Antibody variants against the bacterial protein CutA

The target is the bacterial divalent-cation tolerance protein CutA: MTNGGPALVVLVTVPSDAQAVELGQRLVDERLAACVNVVPGITSIFMWEGRREEAAETLLLIKTRREGYPALQQRILELHPYSVPEILALAVVEGSPAYLQWVRDSVPVEGR

The starting antibody Fv, with its heavy chain (HC) and light chain (LC) each numbered sequentially: VH: QVQLQESGPGLVKPSETLSLTCTVSGFDITNLGLHWVRQAPGKGLEWLGVIVTGGEPHYNTPFTSRLTISVDTSKNQFSLKLSSVTAADTAVYYCARESPHQRLHWGQGTLVTVSS VL: EIVLTQSPDFQSVTPKEKVTITCRASQSIDKNLHWYQQKPDQSPKLLIKHASTRESGIPSRFSGSGSGTDFTLTINSLEAEDAATYYCQQLYTRPKTFGQGTKLEIK

Structure prediction before any mutation:
């Protein structure tokens, strides 16, 4: 069993749908991601300075390869409106072989 | 309770470097967006820049050649240096820290006058 | 950079009036806009976040609306203590620019 394989799903939240689409478009255009799903209408609930806070946000599900993650993270940090954004990578433990190959082919690493 | 306090000389001579420090209490600054904003007398608010510890600062375009924002985590402080100042740099300078989802908590502000 | 243009620059107002202040962005910023109140010799105070959400502790007479490029701050029954300068700020991208301000004075 491969542990973690080469594919990742990276979770990122942004304040609005328009920013999510713009970020997703840039990441795909720059070949840092194979695909970005934009999930509107999430509610983020958290504690801040002793109070429960709630905010409407938009979630991105970013499919990429593990070897491309450092460049992906760096680019998100540059483009994201928040100074400290949520960026969480989840390893894909299994997936359909054709789809996983497409993800790898879509994200060139080193010398591309 | 988070509190921010600006400090530094209130008078700076033209062509010299304006230097300010923001002391933060109630929070460790290592995980905060740390901002500087200024306001010339009788004028509006002007965003200067932001830094997160360990990251590169982002400066407003007119200031990229003159402005340095830095962090001293050992003192829970962050600083602003603005070089080659003129009378146009006379302003109240505010520090602020960024909460999640871009809410700013502002310091009290400190007036810096650039005069001979 | 995104330019925010407020209107009016200045307004002389009577207590109990409804007051409307606008902010226009040079490009769409969706709802990424905050409104601040600043009284003389004080730091800015956040009133409305993300175009329409009142900050905790802000009186219900303050409301915000709009998205895209056109935003409005409304004070539905002005009180004397509301005499101040009001600023919008965009949070869509850096630099996080401010509008030029709208000063409200009591007649």

All structures and binding effects described here are computed, and none has been measured.

The first mutant is HC Phe27→Asn/LC Tyr92→Arg. HC Phe27 rests against CutA Trp48, while LC Tyr92 lies against CutA Gln19 and hydrogen-bonds to it through its own backbone. Computed binding goes down, and no reliable bound structure emerges. Losing aromatic packing is a plausible cause, but the two changes cannot be judged separately.

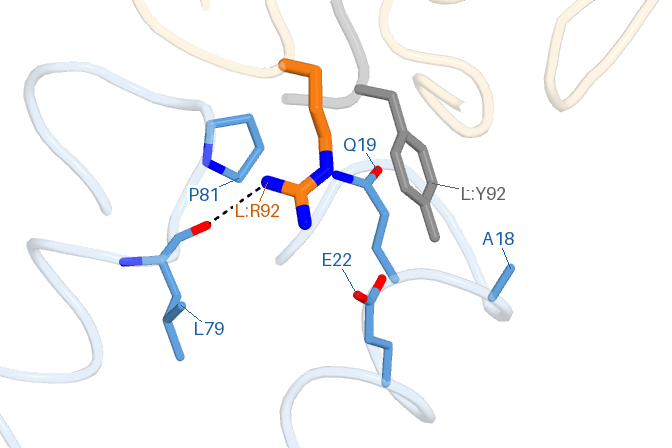
LC Tyr92→Arg near CutA Gln19 and Glu22, with the old side chain gray, the new one orange and target residues blue. Dashes in these pictures mark polar contacts in a single prediction; a bond that most other predictions lack is treated as absent in the text.

HC Phe27→Leu, on its own, makes the ring beside CutA Trp48 aliphatic. Predicted binding is about the same. Leucine loses the tryptophan contact and only grazes CutA Glu49, which suggests that the ring is dispensable.

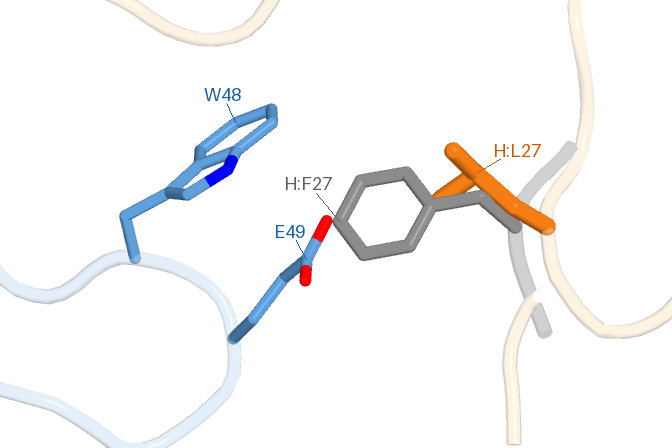
HC Phe27→Leu beside CutA Trp48 and Glu49.

HC Phe27→Tyr/HC Val52→Lys alters that ring together with a valine nestled against CutA Ser83 and Val84. This mutant is a poorer predicted binder, with no dependable placement on the target. A long, charged lysine may fit badly in the valine's space, although the tyrosine could also contribute.

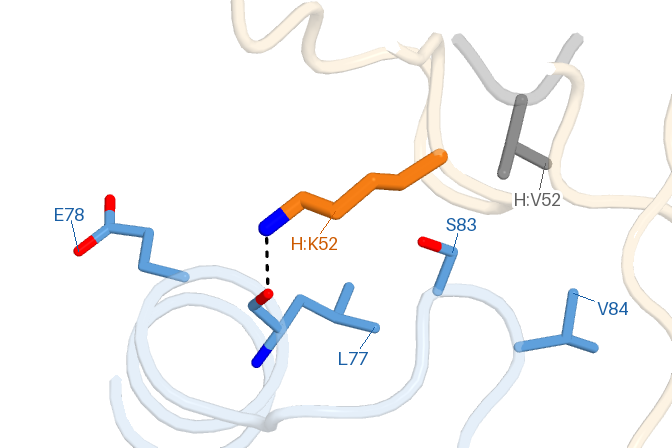
HC Val52→Lys with CutA Leu77, Glu78, Ser83 and Val84.

In the third HC binding loop, HC Glu98→Tyr replaces a residue that hydrogen-bonds to both the backbone and the side chain of CutA Ser83. Computed binding falls sharply. The bound arrangement is uncertain, but a bulky phenol probably cannot reproduce the carboxylate's hold on the serine.

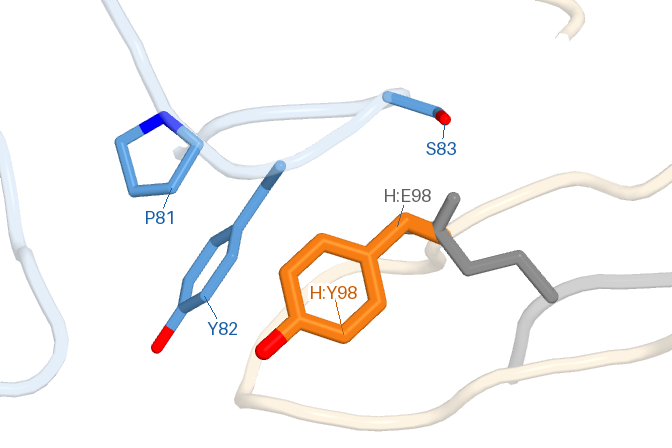
HC Glu98→Tyr with CutA Pro81, Tyr82 and Ser83.

LC Leu91→Gly removes a side chain that only brushes CutA Gln19 and Pro81. The result is a poorer predicted binder whose complex cannot be modelled with confidence. Such light contacts hardly explain the loss; leucine may instead support the shape of its loop, which glycine would loosen.

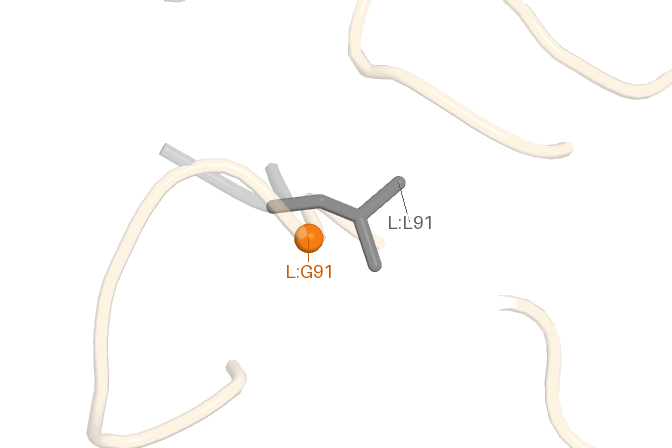
The site of LC Leu91→Gly, with no CutA residue near enough to draw.

HC Gln102→Ile/LC Asp30→Tyr changes a glutamine lying against CutA Tyr82 and an aspartate hydrogen-bonded to CutA Ser16. Computed binding drops steeply, and there is no trustworthy structure to inspect. Both positions become more hydrophobic, but this pair alone cannot show which matters.

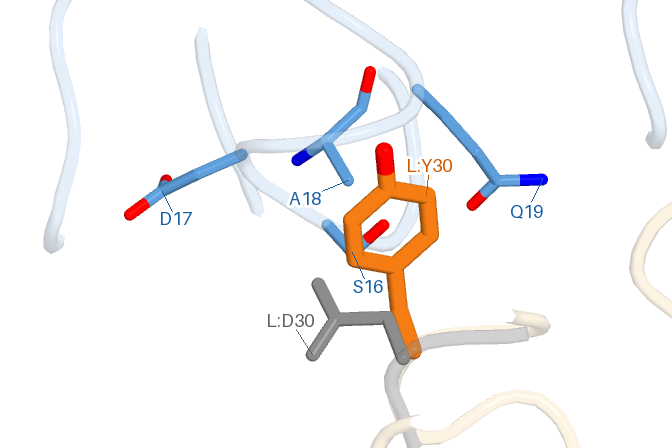
LC Asp30→Tyr near CutA Ser16 to Gln19, with the mutant overlaid on the earlier design's pose.

LC Lys96→Trp puts a large aromatic group where lysine donates a hydrogen bond to the backbone of CutA Pro81. Predicted binding holds roughly level. Tryptophan just skims Pro81, but HC Gln102 now bonds to that backbone and HC His101 to CutA Tyr82, while LC Arg94 trades its bond to the CutA His80 backbone for one to Ser83. Gains and losses may cancel, and the change is not kept.

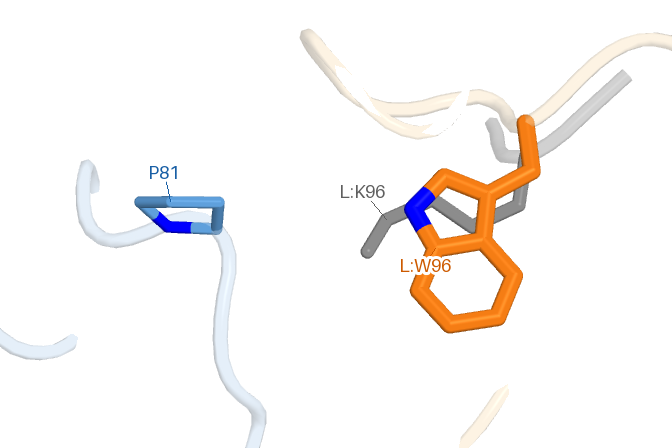
LC Lys96→Trp beside CutA Pro81.

LC Arg94→Leu replaces the arginine that hydrogen-bonds to the backbone of CutA His80. It is a far poorer predicted binder, without a settled binding mode. Leucine's side chain cannot donate hydrogen bonds, which the backbone carbonyls of this target loop appear to need.

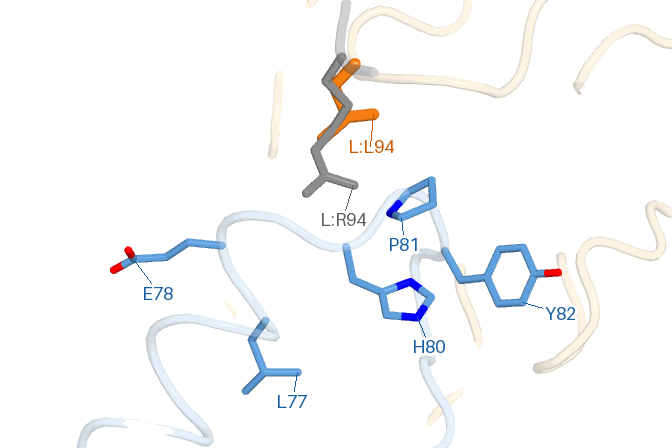
LC Arg94→Leu near CutA His80, Pro81 and Tyr82.

HC Leu104→Phe, also made in the starting design, enlarges a residue with no consistent contact to CutA. Computed binding goes up, making this the best design so far. The ring itself only grazes CutA Trp48. Nearby, however, HC Pro100 gains packing with CutA Val84, HC Arg103 meets CutA Phe46, and HC Gln102 bonds to the CutA Pro81 backbone. Phenylalanine may reposition the loop enough to outweigh the lost salt bridge between HC Arg97 and CutA Glu49.

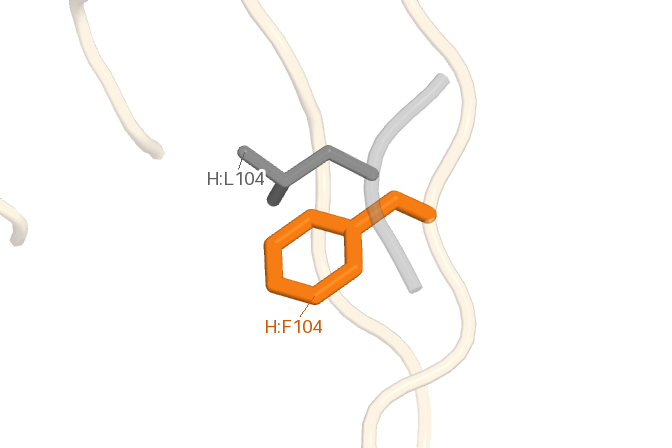
The site of HC Leu104→Phe, with no CutA residue near enough to draw.

With HC Phe104 in place, HC His58→Pro/LC Asp30→Tyr changes a histidine in faint contact with CutA Glu78 and the aspartate bonded to CutA Ser16. Predicted binding is essentially unchanged, and neither change is kept. Proline makes no lasting contact. Tyrosine lies along CutA Ala18, Gln19 and Glu22 and bonds to Glu22, perhaps offset by LC Asn32 leaving CutA Pro15 and LC Tyr92 losing its bond to Gln19. Its tolerance here points to HC Ile102 as the likelier problem in the earlier pair, though the backgrounds differ.

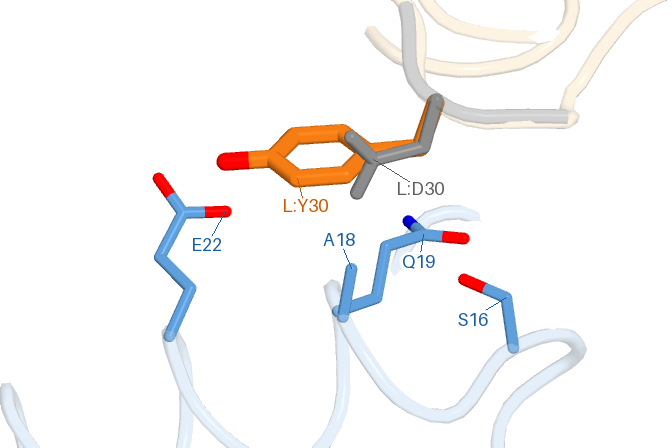
LC Asp30→Tyr with CutA Ser16, Ala18, Gln19 and Glu22, the old binder overlaid on the new pose.

HC Gln102→Phe replaces the amide that now bonds to the CutA Pro81 backbone while resting against Tyr82. Computed binding goes down by a wide margin. Phenylalanine still meets Tyr82 but loses the hydrogen bond, and LC Ser56 parts from CutA Arg51. The missing bond and extra bulk probably outweigh gains elsewhere, including the restored HC Arg97 salt bridge.

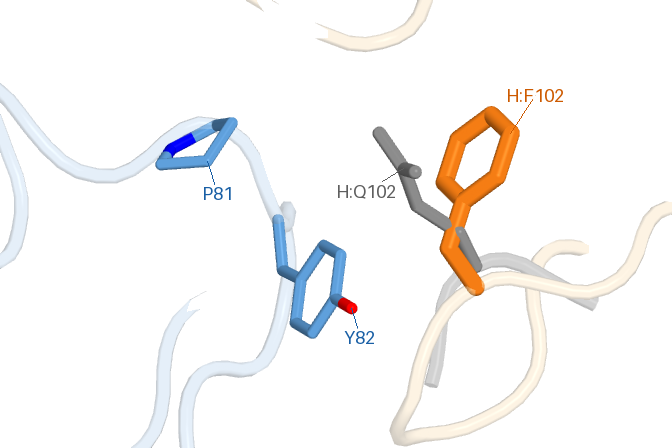
HC Gln102→Phe beside CutA Pro81 and Tyr82.

HC Gln102→Asn keeps the amide facing CutA Pro81 and Tyr82 but shortens the side chain by one carbon. This gives a poorer predicted binder. Contact with Tyr82 survives and the Pro81 bond does not, so the position seems to require glutamine's reach as well as its polarity.

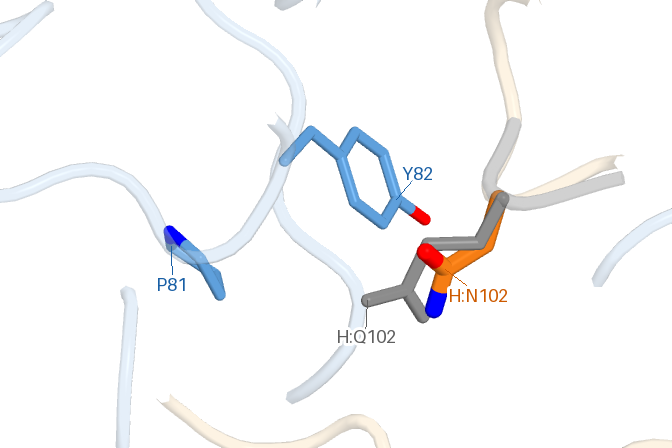
HC Gln102→Asn beside CutA Pro81 and Tyr82.

LC Lys96→Phe returns to the lysine bonded to the CutA Pro81 backbone. The mutant is a better predicted binder, and the change joins HC Phe104 in the best design so far. Phenylalanine gives up the bond and touches Pro81 only lightly, so the contacts do not explain the gain. A medium-sized ring may fit here better than a charged lysine or a bulkier tryptophan, although tryptophan was tested without HC Phe104.

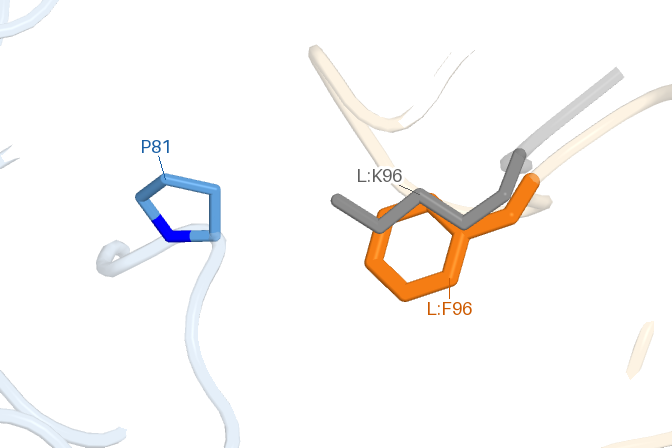
LC Lys96→Phe beside CutA Pro81.

HC Glu56→Ile/LC Asn32→Gln changes a glutamate with no stable target contact and an asparagine that touches CutA Pro15 and bonds to Gln19. Computed binding rises, and both changes carry forward. Isoleucine settles against Leu77 and Glu78 on a CutA helix, and HC Thr53 gains hydrogen bonds to the CutA Ser83 backbone. Glutamine keeps the Pro15 contact without the Gln19 bond, and LC Asp30 loses its bond to CutA Ser16. Placing a hydrophobic group instead of an acid near Glu78 is a plausible benefit, but neither change is tested alone.

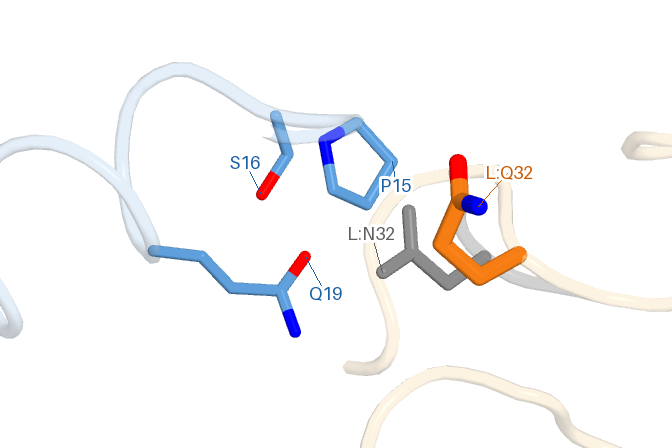
LC Asn32→Gln with CutA Pro15, Ser16 and Gln19.

HC Glu98→Arg reverses the charge of the residue holding CutA Ser83. A much poorer predicted binder results. Arginine turns to the CutA Pro81 backbone and Tyr82, while HC Gln102 loses its own Pro81 bond. The loop's packing shifts, and HC Arg103 comes close to the similarly charged CutA Arg51. Although HC His35 picks up a bond to Ser83, both replacements of HC Glu98 suggest that the glutamate anchors this loop.

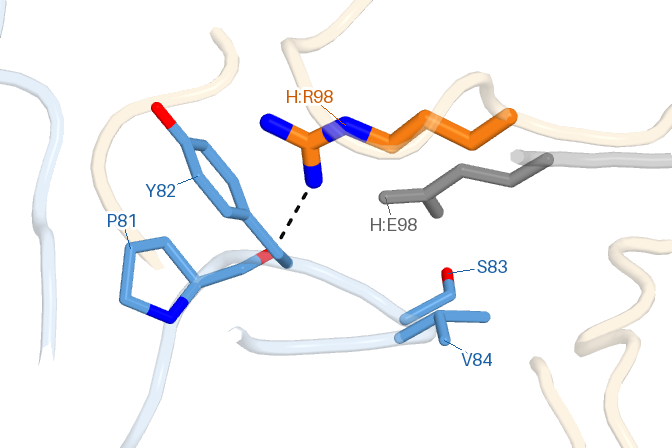
HC Glu98→Arg with CutA Pro81, Tyr82, Ser83 and Val84.

LC Arg54→Leu removes a charge from a position that does not consistently touch CutA. Computed binding stays about where it was, and the change is not kept. Leucine makes no regular contact either, which probably accounts for the indifference.

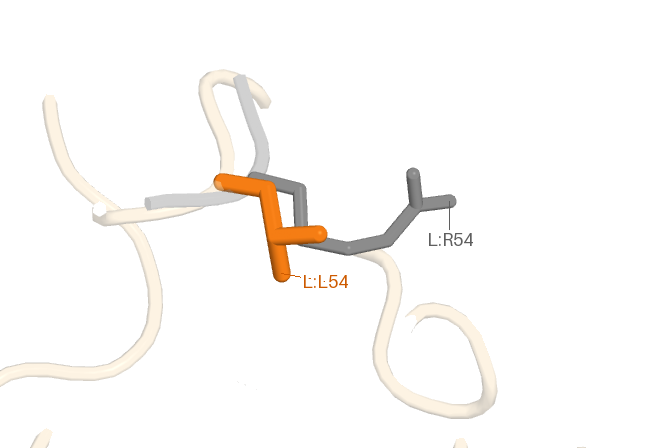
The site of LC Arg54→Leu, with no CutA residue near enough to draw.

The best design overall carries HC Glu56→Ile/HC Leu104→Phe/LC Asn32→Gln/LC Lys96→Phe. It is a far better predicted binder than the starting antibody, and its interface is modelled with confidence.

Its sequence is: VH: QVQLQESGPGLVKPSETLSLTCTVSGFDITNLGLHWVRQAPGKGLEWLGVIVTGGIPHYNTPFTSRLTISVDTSKNQFSLKLSSVTAADTAVYYCARESPHQRFHWGQGTLVTVSS VL: EIVLTQSPDFQSVTPKEKVTITCRASQSIDKQLHWYQQKPDQSPKLLIKHASTRESGIPSRFSGSGSGTDFTLTINSLEAEDAATYYCQQLYTRPFTFGQGTKLEIK

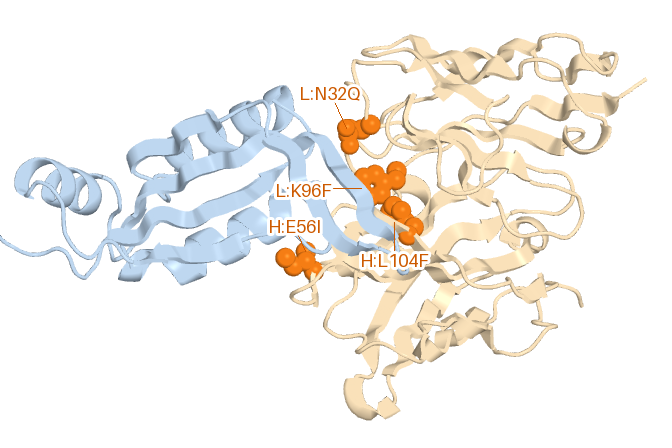
The whole final complex, with CutA pale blue, the antibody pale orange and side chains that differ from the start as orange spheres.

The predictions favor a binder that supplies well-placed hydrogen bonds to the CutA loop from His80 to Ser83. That means glutamate at HC 98 for Ser83, glutamine at HC 102 for the Pro81 backbone, and arginine at LC 94, which in the final model bonds to Ser83 and the backbone of His80 through Tyr82. Beside this core, HC His101 and HC Arg103 cover CutA Phe46 and pair with CutA Glu57 and Glu53 respectively, though neither position is varied.

Around those polar contacts, the predictions favor hydrophobic support: phenylalanine at HC 104 and LC 96, despite their scant contact with the target, and isoleucine at HC 56 against the CutA helix, tested only with glutamine at LC 32. HC 27 tolerates leucine, as does LC 54. Computed binding suffers when a core hydrogen-bonding side chain is shortened, made hydrophobic or reversed in charge, when LC 91 becomes glycine, and possibly when lysine replaces the valine at HC 52.